# Shaping a nanobody against an FMN reductase-like protein

The target is an NADPH-dependent FMN reductase-like domain-containing protein from Alphaproteobacteria. The site spans a helix face, a neighboring strand and loop, and a hydrophobic patch beside them.

Target sequence: MTKIAVIVGSTREGSYNQALARLAAARLEAHGARVTALDLAALDLPIYSEALEKEAFPPGALALKQHLLEQDGVLFVSPEYNGSVPALLKNAIDWASRPTGDESLVALTAFRGKAAAIMSASVSPFGGLRGLAHLRQILNTIQMVVIPEQVLVPLAHTGFDDEGELKEPLPASLVDMTAARLVRVAAALAA

Starting nanobody: QVQLQESGGGLVQAGGSLRLSCTTSGFIYLFGHNSWFRQAPGEEREFVGAIGVDEDKPDYADSVEGRFTISRDNAKNTFYLQMNSLKTEDTAVYYCARSDRPTPRRGYNEEDLVWGQGTQVTVSS

Predicted complex (target, then binder):
């Protein structure tokens, strides 16, 4: 069973990216994945510091890394803050990339060789395009296999119905297609 | 790994009230639901109610609707079952259960649940 973590880069309850993540998680399950959606806010991650890493690796950071170690792939669903990735998401990645136990600095065991997909919802007409470009570069640097399919939901304040579904067929179809591809690539890389 | 601990069970007279708590520990997921079940002596475990971790409207079994209220305190990682107007028929072991699957919107799928150890509620006449 292919295991996919969903990571949302926003903590705001009821956010458009949380709604998008819920839809994407349902599509991932429909394609046969076992899905868990991580709550980054509940991990209570301090801002990454080398001093804190050496003194006492935070329990939330260790829990995040241990969870990611178990996954075959990761779906990132992120808002765009200041044309880029949110500080919360970048900080989570920074912590989870750190070596633990006997690992070398470059092992990147939570990320290396695992499939990734990226999605964004934004009230902007560009749908988070700039933030996803930055995120793709970050994920490539930590050695994830980021699939070329991605989802942008522009004008997100008008894009969801009262049931939390996407109103327009094209974005909804892209969510399903991206989910299907992520499951397939994650399974192939785990084999 | 998510672990669940119930508390608040006990003996109460019919017509009384009791509040059960379910505290979770371990990794917290963004989606899922907490549910309450009960099992009376000699009977099968039955659904009491559920609430999503990201929703405000609980679901209830018909037998308890209007008398029981489910709520949550996400800051304390705790879910509550407030039981009012208790009847002798409410005597059972009450279980907290949790699913971290992102769906469904309603209720529960028992195959996906992680269970607590249960707490006894006894309603005397």
């Amino acid at each position: 069973m292919t295991k996919i973590a969903v990571i949302v880069g926003s903590t705001r309850e009821g956010s458009y990216n949380q709604a998008l993540a819920r839809l994407a998680a349902a599509r991932l399950e429909a394609h046969g994945a076992r899905v868990t959606a991580l709550d980054l806010a509940a991990l209570d991650l301090p801002i990454y510091s080398e001093a804190l890493e050496k003194e006492a690796f935070p329990p939330g950071a260790l829990a995040l890394k241990q969870h990611l170690l178990e996954q075959d792939g990761v779906l990132f669903v992120s808002p765009e803050y200041n044309g880029s990735v949110p500080a919360l998401l970048k900080n989570a990645i920074d912590w989870a990339s750190r070596p633990t136990g006997d690992e070398s600095l470059v092992a990147l065991t939570a990320f290396r060789g695992k499939a990734a997909a990226i999605m964004s919802a934004s009230v902007s007409p560009f749908g988070g395009l700039r933030g996803l470009a930055h995120l793709r570069q970050i994920l490539n640097t930590i050695q994830m296999v980021v699939i070329p399919e991605q989802v942008l939901v522009p004008l997100a304040h008008t894009g969801f119905d009262d049931e939390g579904e996407l109103k327009e067929p094209l974005p909804a179809s892209l969510v399903d297609m991206t989910a299907a591809r992520l499951v397939r690539v994650a399974a192939a890389l785990a084999a | 790994q998510v672990q669940l601990q119930e508390s608040g069970g006990g003996l109460v007279q019919a017509g009384g009230s009791l509040r059960l708590s379910c505290t979770t520990s371990g990794f917290i997921y963004l989606f899922g639901h907490n549910s309450w079940f009960r099992q009376a002596p000699g009977e099968e475990r039955e659904f009491v109610g559920a609430i999503g971790v990201d929703e405000d409207k609980p679901d209830y079994a018909d037998s308890v609707e209007g008398r029981f209220t489910i709520s949550r305190d996400n800051a304390k990682n705790t879910f509550y079952l407030q039981m009012n107007s208790l009847k002798t028929e409410d005597t059972a072991v009450y279980y907290c259960a949790r699913s971290d699957r992102p769906t469904p919107r309603r209720g529960y799928n028992e195959e996906d649940l992680v269970w607590g150890q249960g707490t006894q509620v006894t309603v005397s006449s």

All structures and binding outcomes here are computed predictions, with no laboratory measurement behind them. Residues are numbered sequentially along each chain, not by an antibody scheme.

At the start, the nanobody's CDR1 loop lies across target residues Thr36 to Asp39, CDR2 meets target Arg22, and CDR3 sits near target Ala25, Glu29 and Arg34. Each round mutates the running best and is compared with it.

## CDR3 and the helix face

Round 1 makes P102V in CDR3, where proline rests on the target's Ala25, Glu29 and Val35. The mutation is predicted to be beneficial and is carried forward. Valine trades Val35 for target Ala26 and makes a backbone hydrogen bond to Glu29. Proline has no backbone NH to donate, so supplying one plausibly explains the gain.

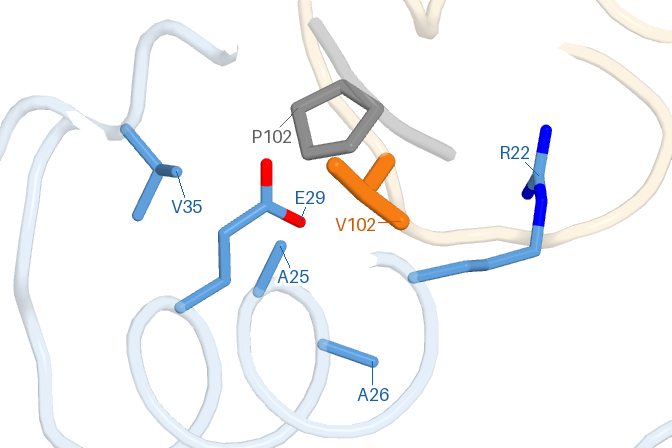
P102V beside target Ala25, Ala26, Glu29 and Val35, with the old side chain gray, the new one orange and target residues blue. In every panel, a dashed line is a polar contact in that particular model; the text goes by what most predictions agree on, which may be fewer bonds.

Round 2 tries T103H on the next residue, a threonine that hydrogen bonds to target Glu29 through both backbone and side chain. Predicted affinity is lower. Histidine makes neither bond and only grazes target Arg22, suggesting that the small hydroxyl side chain suits the carboxylate better than a ring does.

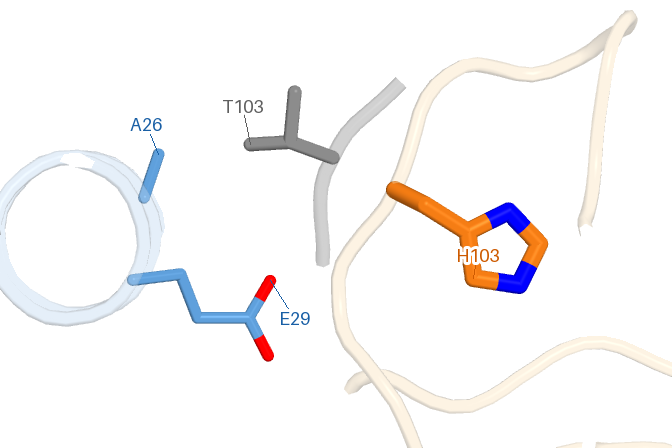
T103H near target Ala26 and Glu29.

Round 3 combines V102N/R105F. The binder's Val102 lies against the helix, while its Arg105 sits by the similarly charged target Arg22. Predicted binding is far weaker, and no reliable pose emerges. Losing valine's nonpolar contact may contribute, but the two mutations cannot be separated.

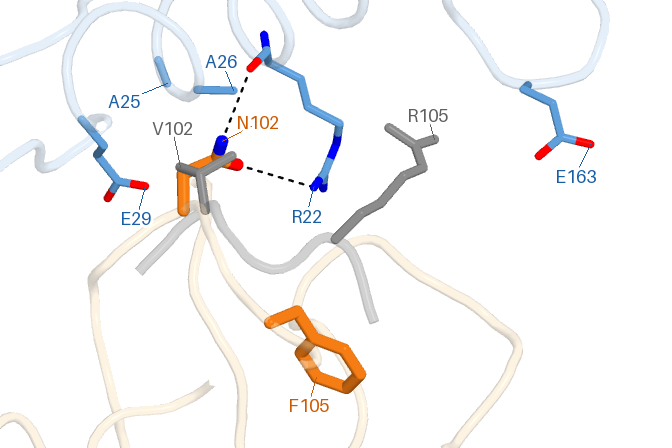
V102N/R105F with target Arg22, Ala25, Ala26 and Glu29.

## The strand and the hydrophobic patch

Round 4 brings L30S/T103W. In CDR1, Leu30 nestles among the target's Val8, Ala37, Leu38 and Asp39, and in CDR3, Thr103 holds target Glu29. The pair is predicted to be severely damaging. The nanobody cannot be placed with confidence, perhaps because a hydrophobic anchor and a polar one disappear together.

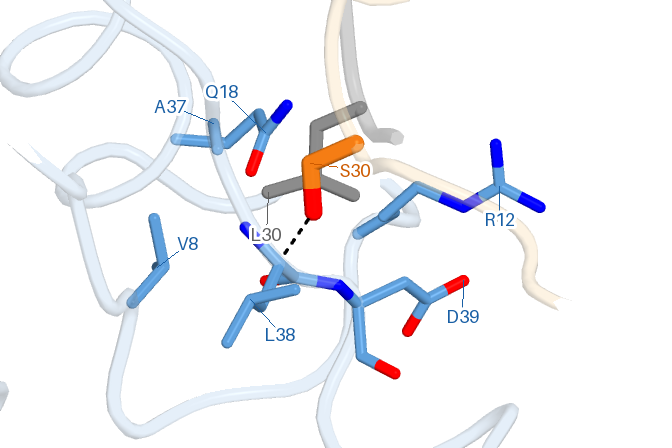
L30S among target Val8, Ala37, Leu38 and Asp39.

Round 5 makes R101Y, replacing a CDR3 arginine close to the target's positive Arg34. It comes out behind in the prediction. Tyrosine leans on target Arg34 and Thr36, and new polar bonds form elsewhere, while binder Phe27 loses target His67 and binder Arg72 loses a salt bridge to target Glu13. These mixed changes do not readily explain the result.

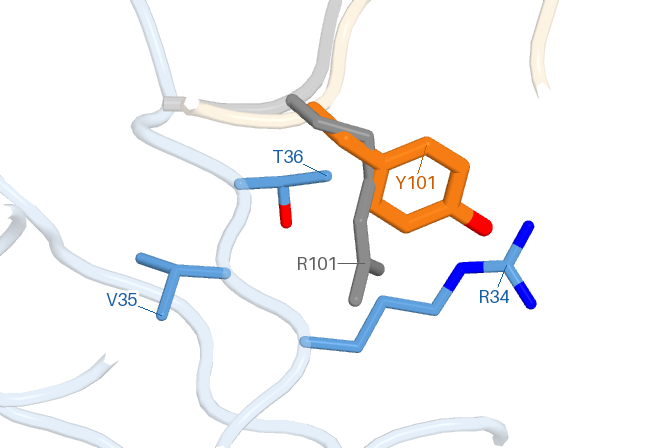
R101Y near target Arg34, Val35 and Thr36, with the old binder overlaid on the new pose.

Round 6 tests F27M/V102A. The binder's Phe27 covers the target patch of Leu38, Leu43, Ala63, Leu64 and His67, and its Val102 touches target Ala25, Ala26 and Glu29. Predicted binding is weaker. Methionine loses Leu64, while alanine keeps the backbone bond to Glu29 but packs only against Ala25. Thinner packing at either position could be responsible.

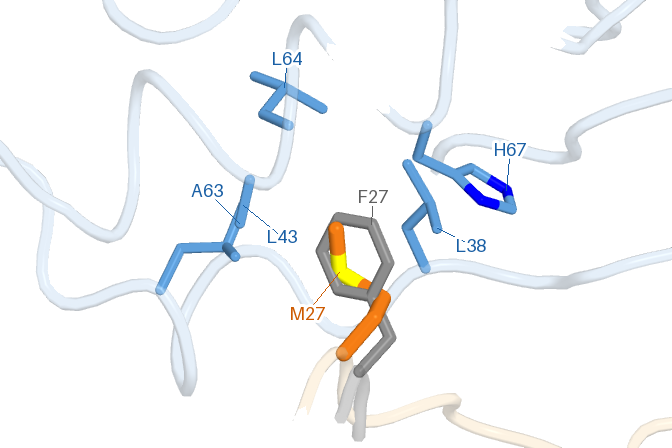
F27M against target Leu38, Leu43, Ala63, Leu64 and His67.

Round 7 introduces L30F/E55V, changing the leucine beside target Val8 and a CDR2 glutamate that just brushes target Arg22. The combination is predicted to be deleterious. Phenylalanine keeps the backbone bond to target Ala37 but exchanges Leu38 for Gln18, and valine settles against Arg22. The binder's Phe27 and Phe31 both lose contacts, so the larger ring may disturb CDR1.

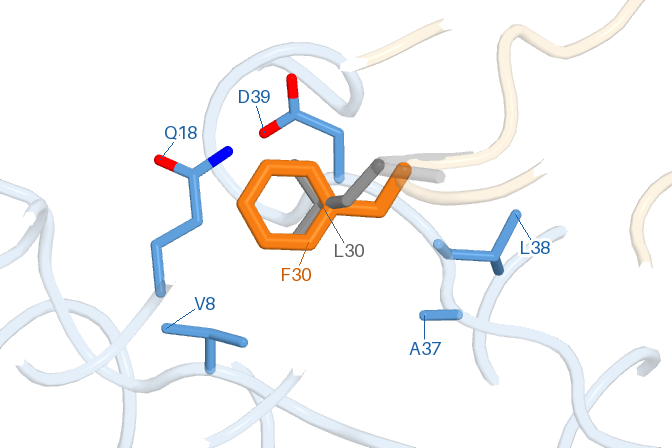
L30F with target Val8, Gln18, Ala37 and Leu38.

Round 8 makes L30V/D54S, shortening the same leucine and removing the CDR2 aspartate that forms a salt bridge with target Arg22. Predicted affinity is lower, with no dependable pose to inspect. Either valine's shorter reach or the missing charge pair could account for it.

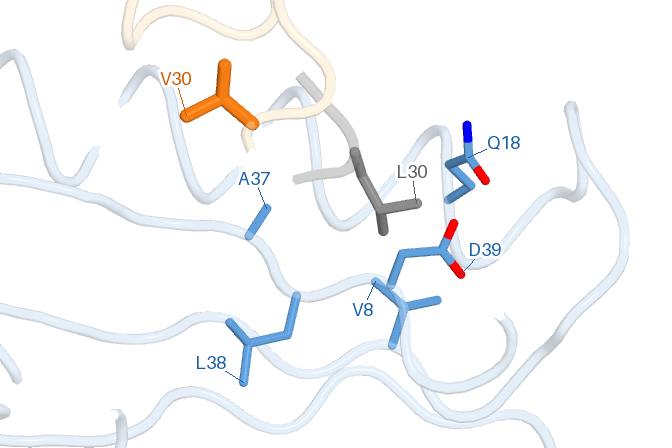
L30V overlaid on the earlier design's pose, near target Val8, Ala37 and Leu38.

Round 9 makes the single mutation L30D at the position that contacts target Val8, Ala37, Leu38 and Asp39. It comes out far behind in the prediction, and the binding mode is uncertain. Aspartate probably pays twice, burying a charge among nonpolar groups and bringing it close to the negative Asp39.

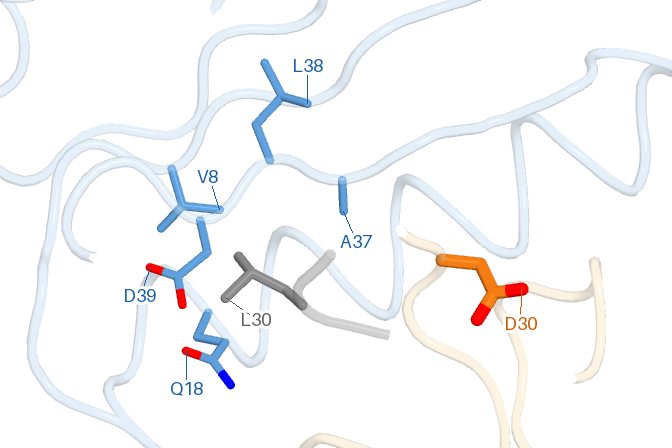
L30D overlaid on the earlier design's pose, near target Val8, Leu38 and Asp39.

Round 10 tries Y29A/R101I. The binder's Tyr29 spans target Thr36, Ala37, Leu38 and His67, while its Arg101 neighbors target Arg34. Predicted binding is weaker, and the complex has no well-defined arrangement. Removing the broad aromatic surface is a plausible cause, though isoleucine may share the blame.

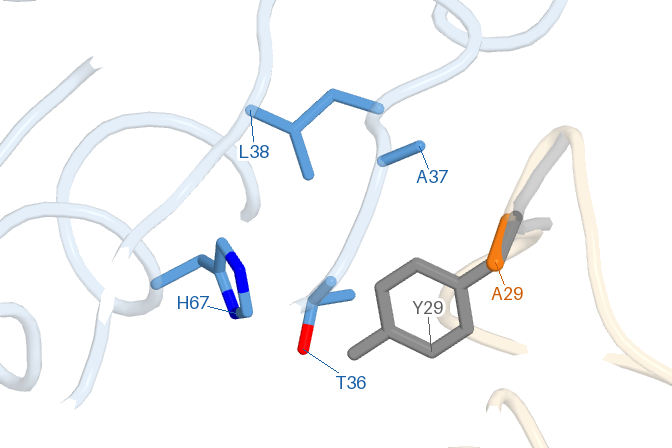
Y29A beside target Thr36, Ala37, Leu38 and His67.

## Along the strand and its edges

Round 11 makes E55R/D100P at two marginal contacts: binder Glu55 skims target Arg22, and binder Asp100 skims target Glu29 and Val35. The pair is predicted to be advantageous and joins P102V in the running best. Proline rests on target Thr36 and may stiffen CDR3. The new arginine lies against Arg22 despite their like charges, and binder Val102 now reaches Arg22 too. Added packing may outweigh the repulsion, but neither mutation can be credited alone.

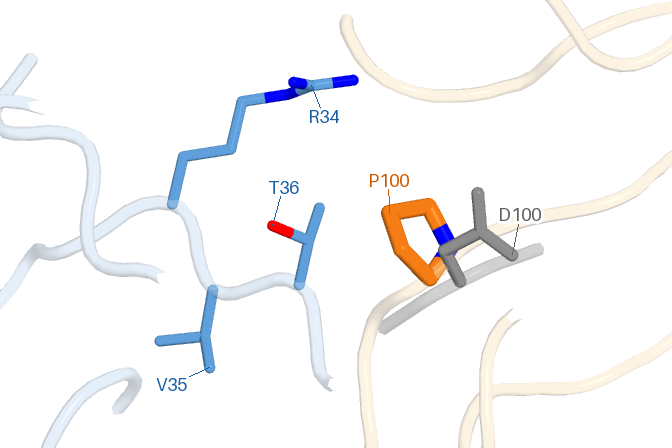
D100P next to target Arg34, Val35 and Thr36.

Round 12 tests I28D/F31Y in CDR1. Ile28 lightly contacts target Asp39 and Ala42, while Phe31 sits among target Gln18, Ala21, Arg22 and Ala37. The pair is predicted to be neutral and is not kept. Tyrosine hydrogen bonds to the backbone of Gln18 and Arg22, and aspartate hardly meets Asp39. A salt bridge from binder Arg101 to target Glu29 is lost, possibly offsetting the new bonds.

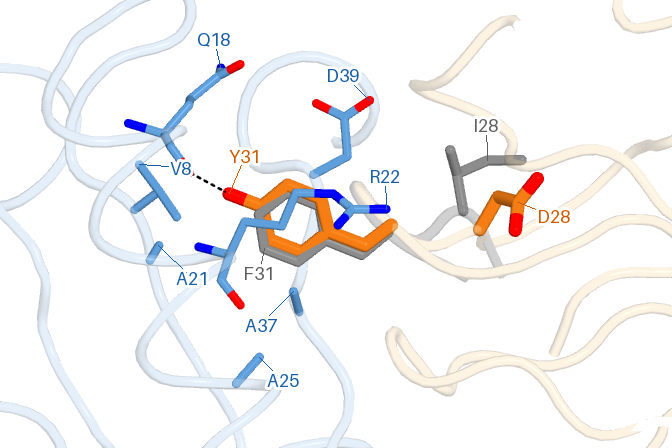
I28D/F31Y with target Gln18, Ala21, Arg22, Ala37 and Asp39.

Round 13 brings I28T/P100S, altering that lightly engaged isoleucine and the proline on target Thr36. The mutations are predicted to be tolerated, with no clear gain, so the running best stands. Threonine remains peripheral, while serine keeps Thr36 and hydrogen bonds to the backbone of target Val35. Both positions appear to allow some variation.

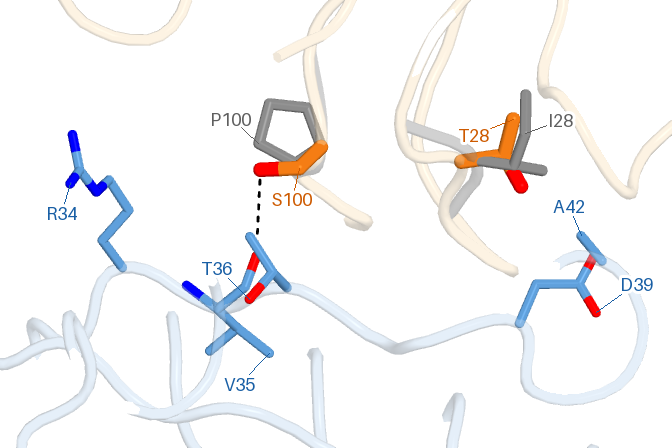
I28T/P100S near target Val35, Thr36, Asp39 and Ala42.

Round 14 combines F27L/R101S. At this stage, binder Phe27 touches target Leu38, Ala63 and His67, and binder Arg101 forms a salt bridge with target Glu29. Predicted affinity is higher, and both mutations are carried forward. Leucine retains Leu38 and His67, serine hydrogen bonds to Glu29, and binder Val102 gains target Ala26. CDR1 loses some packing, so a better-seated CDR3 is an appealing explanation, although nothing isolates the serine's effect.

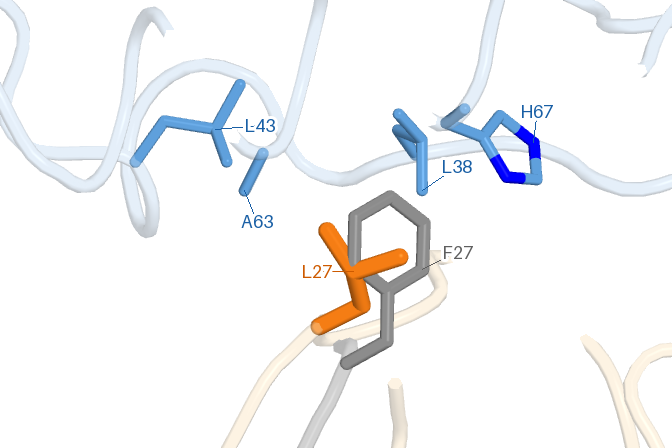
F27L against target Leu38, Leu43, Ala63 and His67.

## Around the target's Arg22 and Glu29

Round 15 makes R55D/V102W. Both binder residues lean on target Arg22, and the valine also covers target Ala25 and Ala26. Predicted binding is much weaker. Aspartate finds no stable contact despite being opposite in charge to Arg22. Tryptophan touches Arg22, Ala26 and Glu29, but binder Thr103 loses a hydrogen bond to that glutamate, suggesting that the bulky ring displaces the loop.

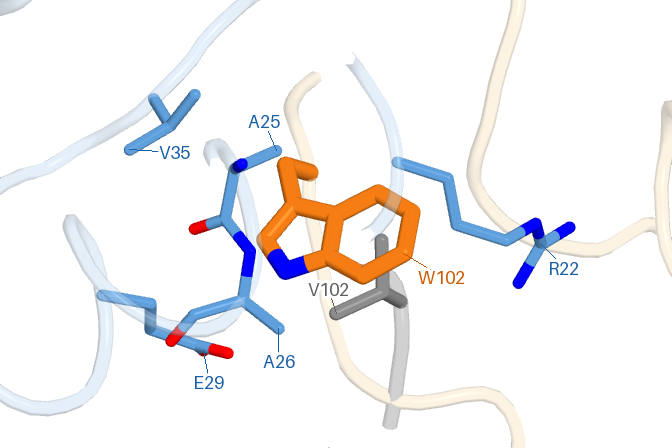
V102W near target Arg22, Ala25, Ala26 and Glu29, with the old binder overlaid on the new pose.

Round 16 tries R55W alone, replacing the arginine that lies against target Arg22. The mutation is predicted to be damaging. Tryptophan removes the like-charge pairing but scarcely reaches Arg22, so the flexible arginine's packing seems to be worth more than its charge costs.

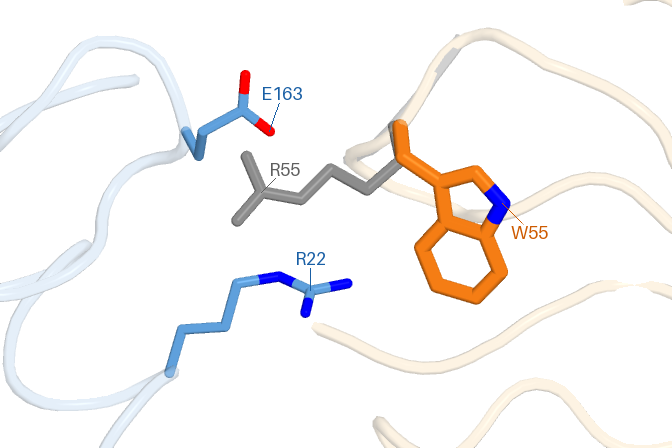
R55W with target Arg22 and Glu163.

Round 17 tests L30M/R55W, changing the same arginine along with the leucine on target Val8, Leu38 and Asp39. It comes out behind in the prediction. Methionine keeps Val8 and the backbone bond to target Ala37, but trades Leu38 and Asp39 for packing on Gln18 and Ala37. Tryptophan again only grazes target Arg22, and since it is unfavorable alone, methionine's own effect is unclear.

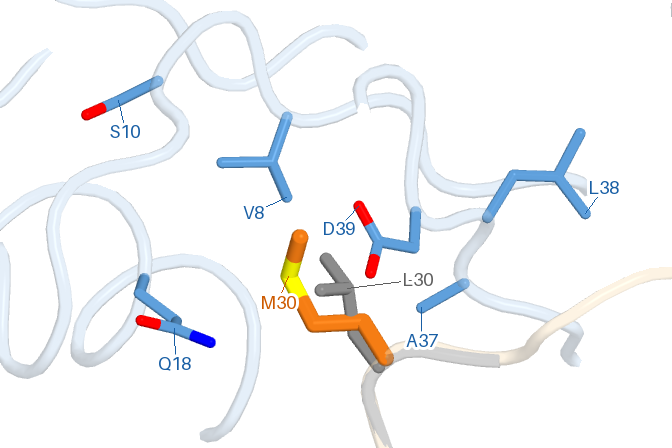
L30M among target Val8, Gln18, Ala37, Leu38 and Asp39.

Round 18 introduces T103N/D112R in CDR3, where Thr103 hydrogen bonds to target Glu29 and Asp112 sits at the fringe of target Arg34. Predicted affinity is lower. Asparagine loses the bonds to Glu29, and the new arginine presses a positive charge against Arg34. Either could hurt, though the lost bonds echo round 2.

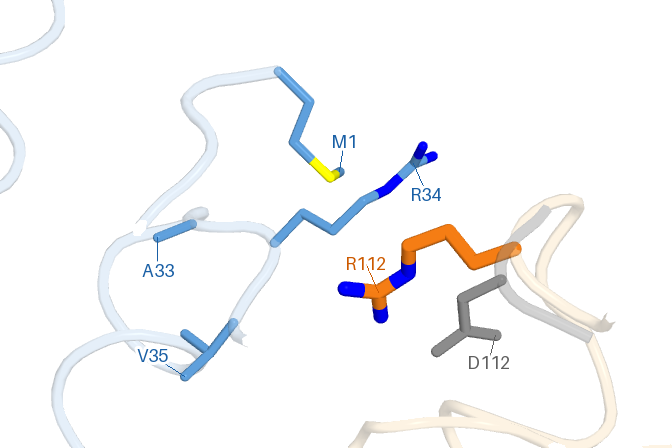
D112R beside target Ala33, Arg34 and Val35.

## The whole interface

The overall best is the round 14 design, carrying F27L/E55R/D100P/R101S/P102V. Its predicted binding is far stronger than the starting nanobody's, and its interface is modelled with confidence.

Final nanobody: QVQLQESGGGLVQAGGSLRLSCTTSGLIYLFGHNSWFRQAPGEEREFVGAIGVDRDKPDYADSVEGRFTISRDNAKNTFYLQMNSLKTEDTAVYYCARSPSVTPRRGYNEEDLVWGQGTQVTVSS

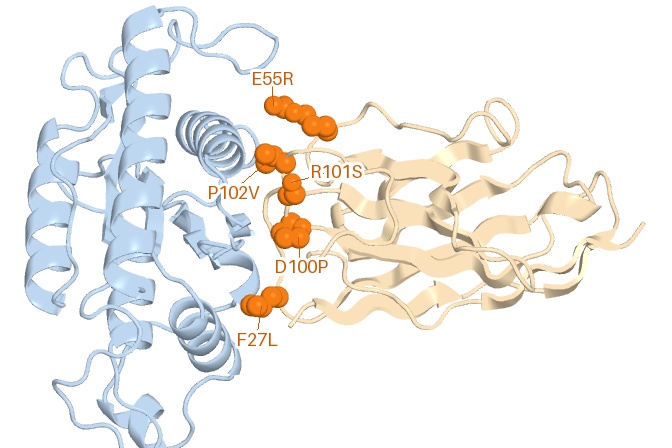
The final complex, with the target pale blue, the binder pale orange and side chains that differ from the start as orange spheres.

The predictions favor a hydrophobic CDR1 laid along the target's strand and loop. Binder Leu30 appears central, reaching target Val8 and Leu38 while its backbone bonds to Ala37. No design replacing it comes out ahead, and aspartate is especially costly. Around it, the favored binder has leucine at 27 and aromatic rings at 29 and 31, while position 28 accepts polar residues in the pairs tried.

In CDR3, the predictions favor compact side chains: proline or serine at 100 against target Thr36, valine at 102 over the helix alanines, and the small hydroxyl residues Ser101 and Thr103 bonding to target Glu29. In CDR2, they favor meeting target Arg22 with a salt bridge from Asp54 and packing from Arg55.

The choices to avoid are a negative charge at binder position 30, bulky rings at 55 or 101 to 103, and mutations that break Thr103's hydrogen bonds to the target's Glu29.